Scientist: The surface this nanobody covers is a patch of strands, a neighbouring helix and loops, with a hydrophobic centre and a charged rim. It belongs to the ribosome-associated L7Ae-like protein from Clostridiaceae.

The target sequence is: MPEGDNQRVVGIKQTLKALKKYECKVVYIAKEADKHLVQPIIDLAESKAIEIVYMDTMKELGEFCRIDVGAAAALELK

The starting nanobody is: QVQLQESGGGLVQPGGSLRLSCAASGTIRGFRYAGWYRQAPGKERELVASIDSVDRTFYAESVEGRFTISRDNVKNTLYLQMNSLKPEDTAMYYCRDYVGDSWGQGTQVTVSS

Colleague: Every structure and outcome we discuss is computed, and none comes from measurement. Numbering runs sequentially along each chain, without an antibody scheme, and substitutions are always in the binder. Each trial is compared with the incumbent, the best design so far.

Scientist: The first trial is F58K+Y98F. In CDR2, F58 has no stable contact. In CDR3, Y98 rests against target V53, M55 and F64 and pairs backbones with target Y54. What happens?

Colleague: The variant is predicted to bind far worse, so the starting design stays. No reliable placement emerges, leaving no contacts to explain the loss or assign it to either substitution.

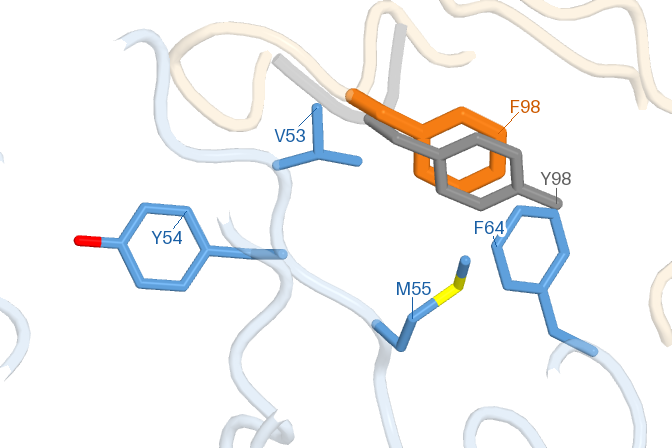
Y98F beside target V53, Y54, M55 and F64, with the old side chain gray, the new one orange and target residues blue. Dashes in these pictures mark polar contacts in a single prediction; the text follows the consensus of the predictions, so the two can differ.

Scientist: What about V54D+Y98F? V54, in CDR2, only grazes target K25.

Colleague: That pair is predicted to bind better and becomes the incumbent. D54 forms a salt bridge with target K25, despite lying near target E76, while F98 keeps the tyrosine's contacts. The new charge pair plausibly helps and the hydroxyl looks dispensable, though neither change is isolated.

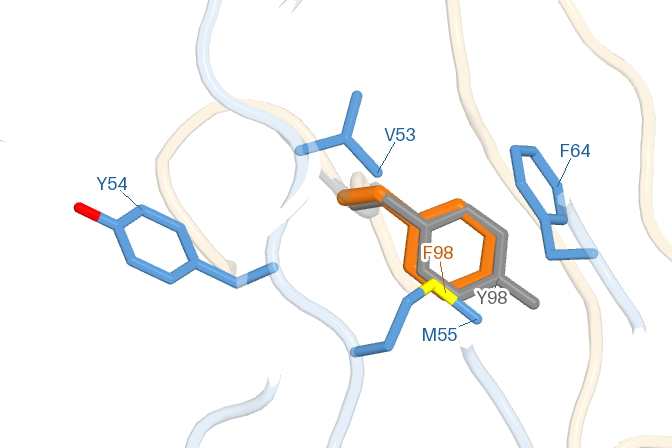
Y98F with target V53, Y54, M55 and F64.

Scientist: Y33, in CDR1, lies against target V26, V53 and F64. How does Y33R fare?

Colleague: Predicted binding is far worse, with no dependable docking. Arginine probably suits this greasy patch poorly, since burying its charge is costly. Y33 stays.

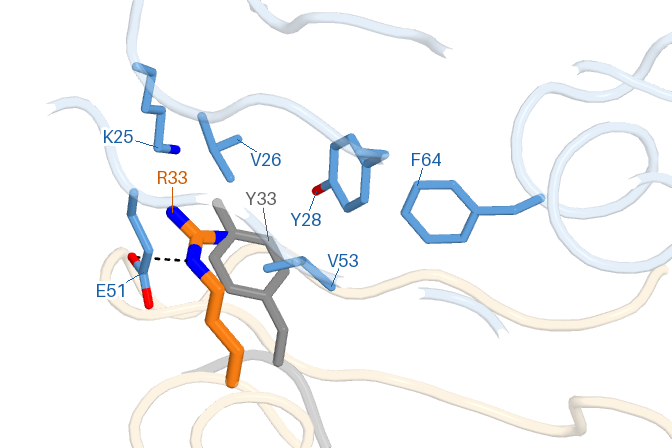
Y33R among target V26, Y28, V53 and F64.

Scientist: And D52N, where the CDR2 aspartate just brushes target F64?

Colleague: It is predicted to bind worse and is dropped. The asparagine makes no lasting contact, but losing so faint a touch hardly explains the result.

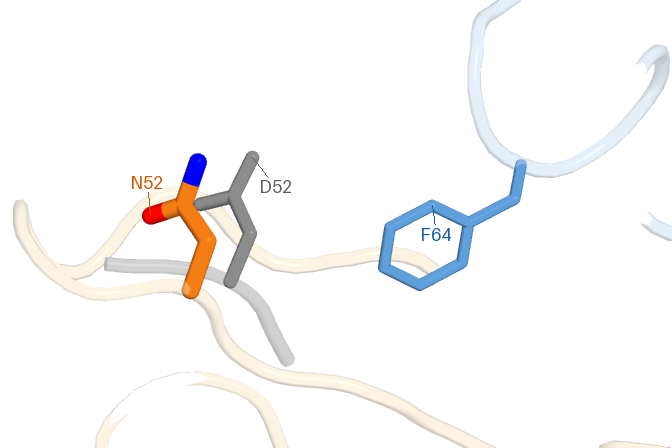
D52N beside target F64.

Scientist: Next is S50R+D54E+D101T. In CDR2, S50 meets target F64 and D54 pairs with target K25. In CDR3, D101 lies against target K31 and Y54, forming a salt bridge with the lysine.

Colleague: The incumbent holds, as this is predicted to bind far worse. R50 and E54 keep those partners, but T101 retains only target Y54, and binder Y33 and F98 both lose target F64. Binder R56 also comes near the like charge of target K25. The bulky R50 may crowd the aromatic cluster, and the lost salt bridge may add to the cost.

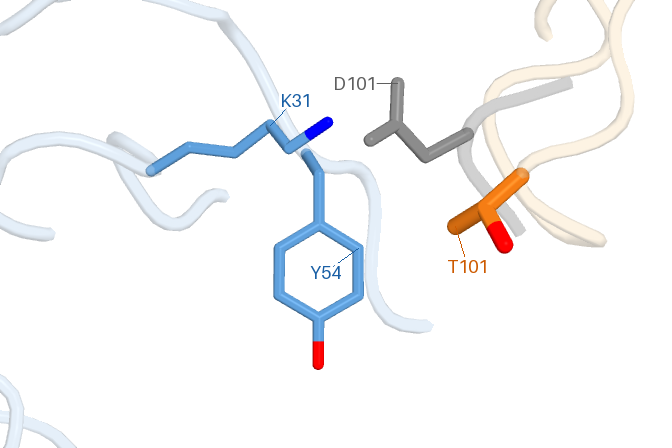
D101T with target K31 and Y54.

Scientist: What does F58R do, given that the phenylalanine has no regular partner?

Colleague: It is predicted to bind better and is carried forward. R58 lies along target E63 and hydrogen-bonds to its backbone, while binder framework residue L47 gains contact with target E60. A long hydrogen-bond donor seems well suited to reaching this helix.

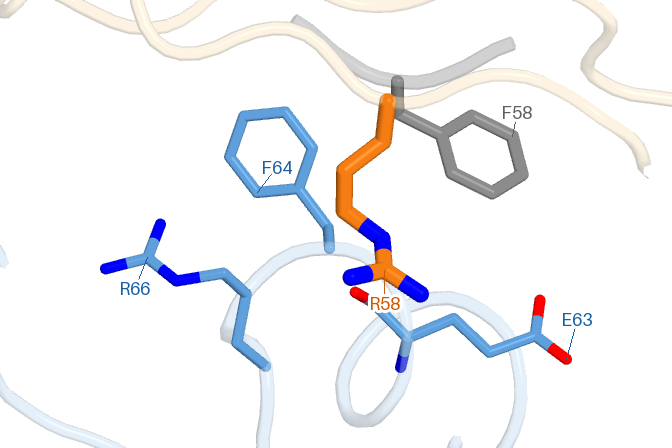
F58R near target E63, F64 and R66.

Scientist: I51, in CDR2, makes only glancing contact with target F64. What about I51M?

Colleague: Predicted binding is essentially unchanged, so I51 remains. Methionine touches that ring just as lightly, suggesting this side chain contributes little to the interface.

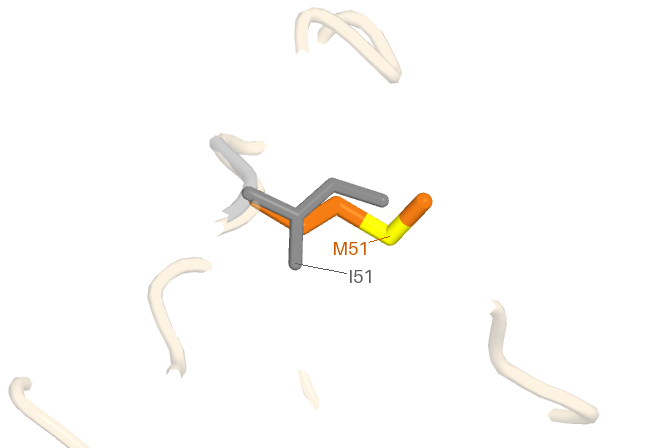
I51M, with no target residue close enough to draw.

Scientist: Consider D54L+R96S+F98V. D54 pairs with target K25. R96, in CDR3, bridges to target D56 and E60 while sitting near target K31, and F98 covers the hydrophobic centre.

Colleague: This combination is predicted to bind far worse and is discarded. It finds no convincing position on the target. Removing salt bridges and an aromatic ring together could explain that, though their shares cannot be separated here.

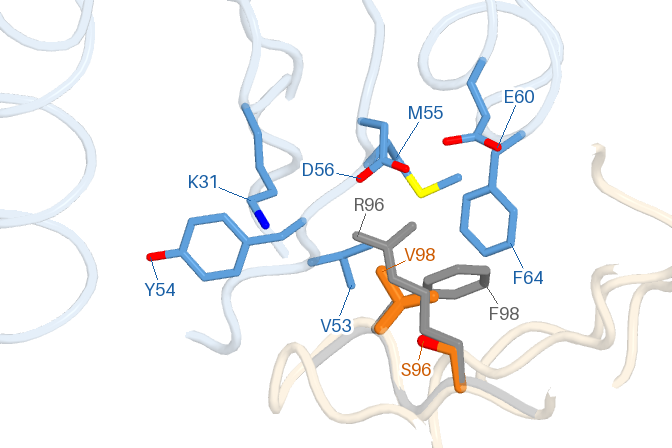
F98V and R96S, laid onto the earlier design's pose, with target V53, M55, D56, E60 and F64.

Scientist: How about R58Y, replacing the arginine that bonds to the backbone of target E63?

Colleague: Tyrosine is predicted to bind worse, so R58 stays. Y58 still touches target E63 and hydrogen-bonds to it, but no longer to its backbone. Losing that bond or the positive charge may outweigh a salt bridge gained between binder R56 and target E76.

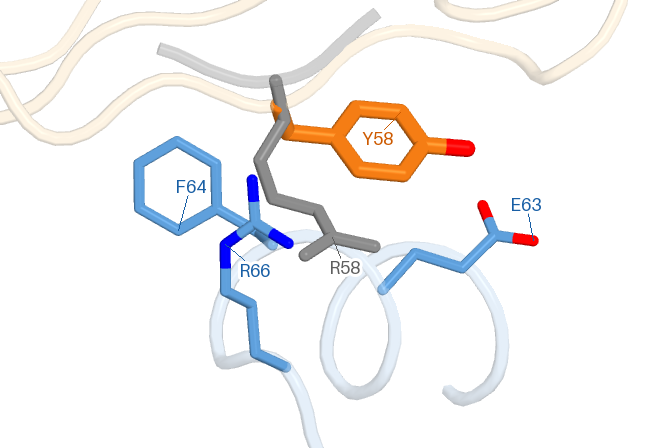
R58Y near target E63, F64 and R66.

Scientist: In the incumbent, S53 of CDR2 skims target K25. What follows from S53E?

Colleague: The prediction is worse binding, and serine is kept. The glutamate ends up near target E51, so repulsion between the acids is a likely cause.

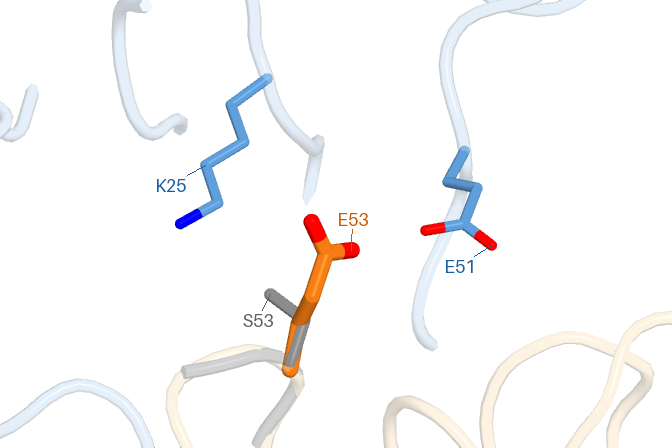
S53E with target K25 and E51.

Scientist: Then S53I+R96Y+D101N? S53 skims target K25, R96 pairs with target D56 and E60, and D101 contacts target K31 and Y54.

Colleague: It is predicted to bind far worse, leaving the incumbent in place. No trustworthy arrangement appears. I suspect the loss of both CDR3 charges and their salt bridges, but no single substitution can be blamed.

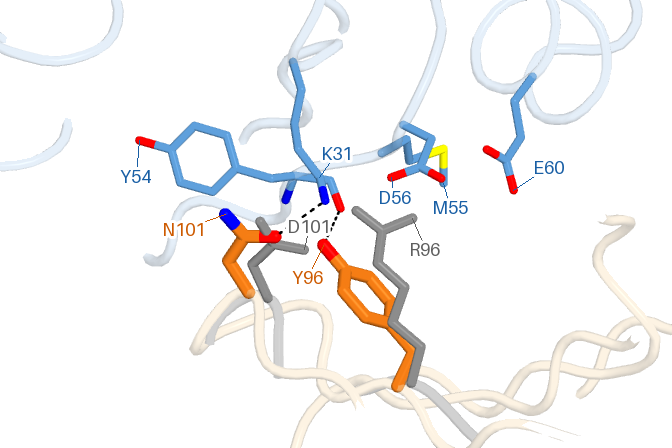
R96Y and D101N with target K31, Y54, D56 and E60.

Scientist: What if R58K replaces the arginine lying along target E63?

Colleague: The two are predicted to bind about equally, and arginine stays. Lysine keeps the packing without the backbone bond, and binder R96 loses its bridge to target E60. A long, positive side chain may therefore matter more than that hydrogen bond. Since K58 and F98 coexist here, their earlier result together remains unexplained.

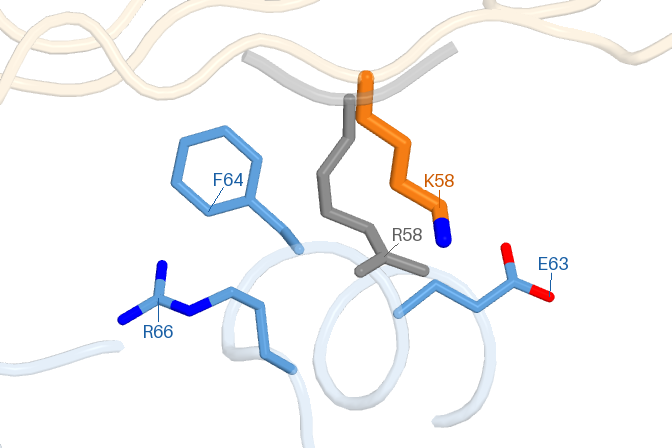
R58K near target E63, F64 and R66.

Scientist: Now I28T+S53L+R56Y. I28, in CDR1, has no consistent contact, and S53 grazes target K25. R56, in CDR2, bonds to the backbone of target G4 and forms a salt bridge with target D5, but sits near target R66.

Colleague: Together they are predicted to bind better, and all three join the incumbent. Y56 rests against target R66, T28 remains unengaged, and L53 still only grazes the lysine. Elsewhere, binder R45 gains a salt bridge with target D56, and binder V99 meets target E51. Trading repulsion between arginines for aromatic packing is a plausible reason, though it is not tested alone.

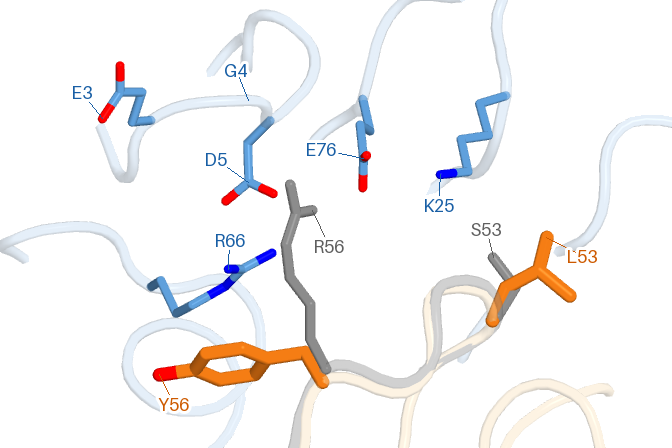
R56Y and S53L with target G4, D5, K25, R66 and E76.

Scientist: What about I51L+L53I+D101N? I51 and L53 lightly touch target F64 and K25 respectively, while D101 contacts target Y54 and bridges to target K31.

Colleague: That set is predicted to bind worse and is not kept. The light touches persist, and N101 keeps its packing but loses the salt bridge. The new contacts of binder R45 and V99 also vanish. The missing charge pairs may be responsible.

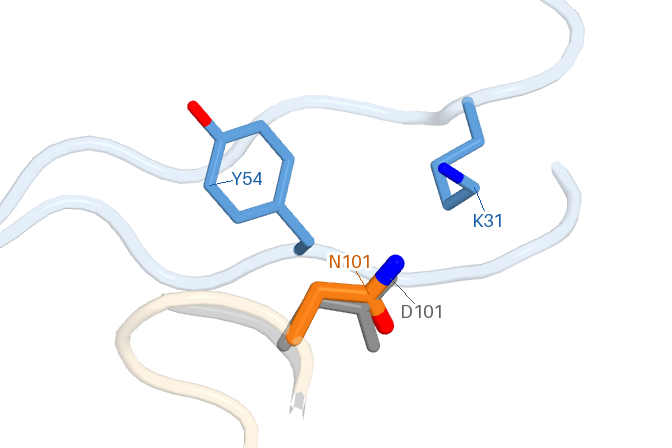
D101N with target K31 and Y54.

Scientist: F98 sits against target V53, M55 and F64, its backbone bonded to target Y54. How does F98I do?

Colleague: Far worse binding is predicted, with no settled placement, so F98 stays. Isoleucine is hydrophobic too, but probably cannot span the patch as a flat ring does.

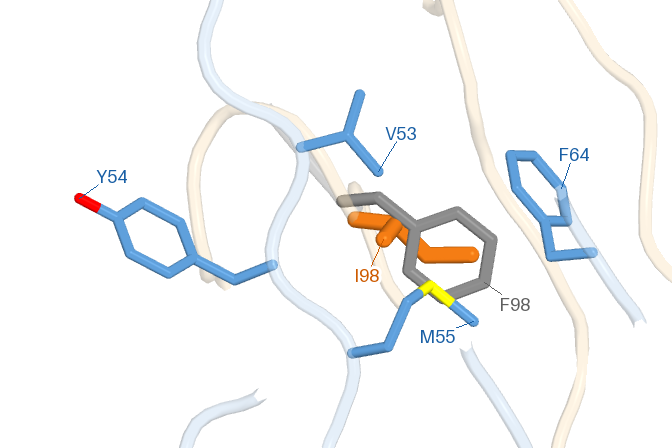
F98I, laid onto the earlier design's pose, with target V53, Y54, M55 and F64.

Scientist: And F98V, starting from those same contacts?

Colleague: Valine is also predicted to bind far worse and is rejected. Again there is no reliable docking. With both smaller, branched residues faring badly on their own, this position appears to need aromatic size and shape.

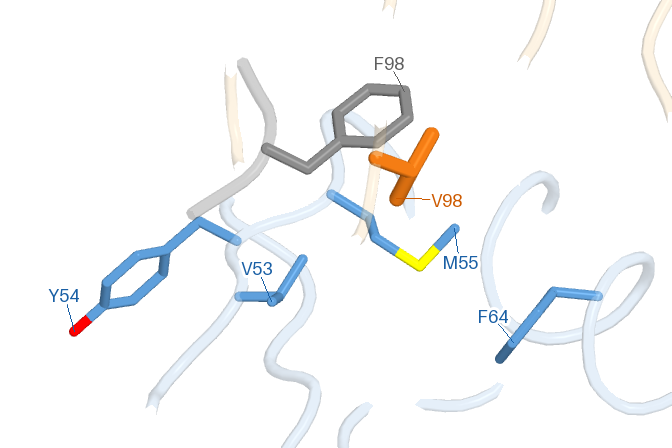
F98V with target V53, Y54, M55 and F64.

Scientist: Which design comes out best overall?

Colleague: The one carrying I28T+S53L+V54D+R56Y+F58R+Y98F. It is predicted to bind far better than the start, with a confidently modelled interface.

Its sequence is: QVQLQESGGGLVQPGGSLRLSCAASGTTRGFRYAGWYRQAPGKERELVASIDLDDYTRYAESVEGRFTISRDNVKNTLYLQMNSLKPEDTAMYYCRDFVGDSWGQGTQVTVSS

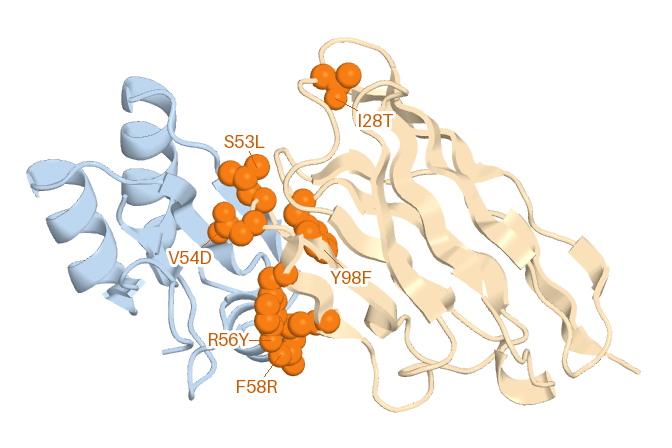
The final complex, with the target pale blue, the binder pale orange and side chains that differ from the start as orange spheres.

Scientist: So what does this target want from a binder?

Colleague: The predictions favor aromatic rings at binder positions 33 and 98, covering target V26, V53, M55 and F64. Alongside them, the backbones of binder F98 and G100 pair with target Y54 and I52.

Around that centre they favor complementary charges: binder R29 and R32 facing target E51, binder R96 facing target D56 and E60, and binder D54 and D101 facing target K25 and K31 respectively. That advice rests on modelled contacts and combined substitutions. Binder position 58 does best with arginine or lysine against target E63, and tyrosine at binder position 56 appears to suit target R66.

They disfavor a charge at binder position 33, smaller branched residues at 98, an acid at 53 and asparagine in place of D52. Less certainly, they also argue against bulk at binder position 50 and against neutralizing 96 or 101.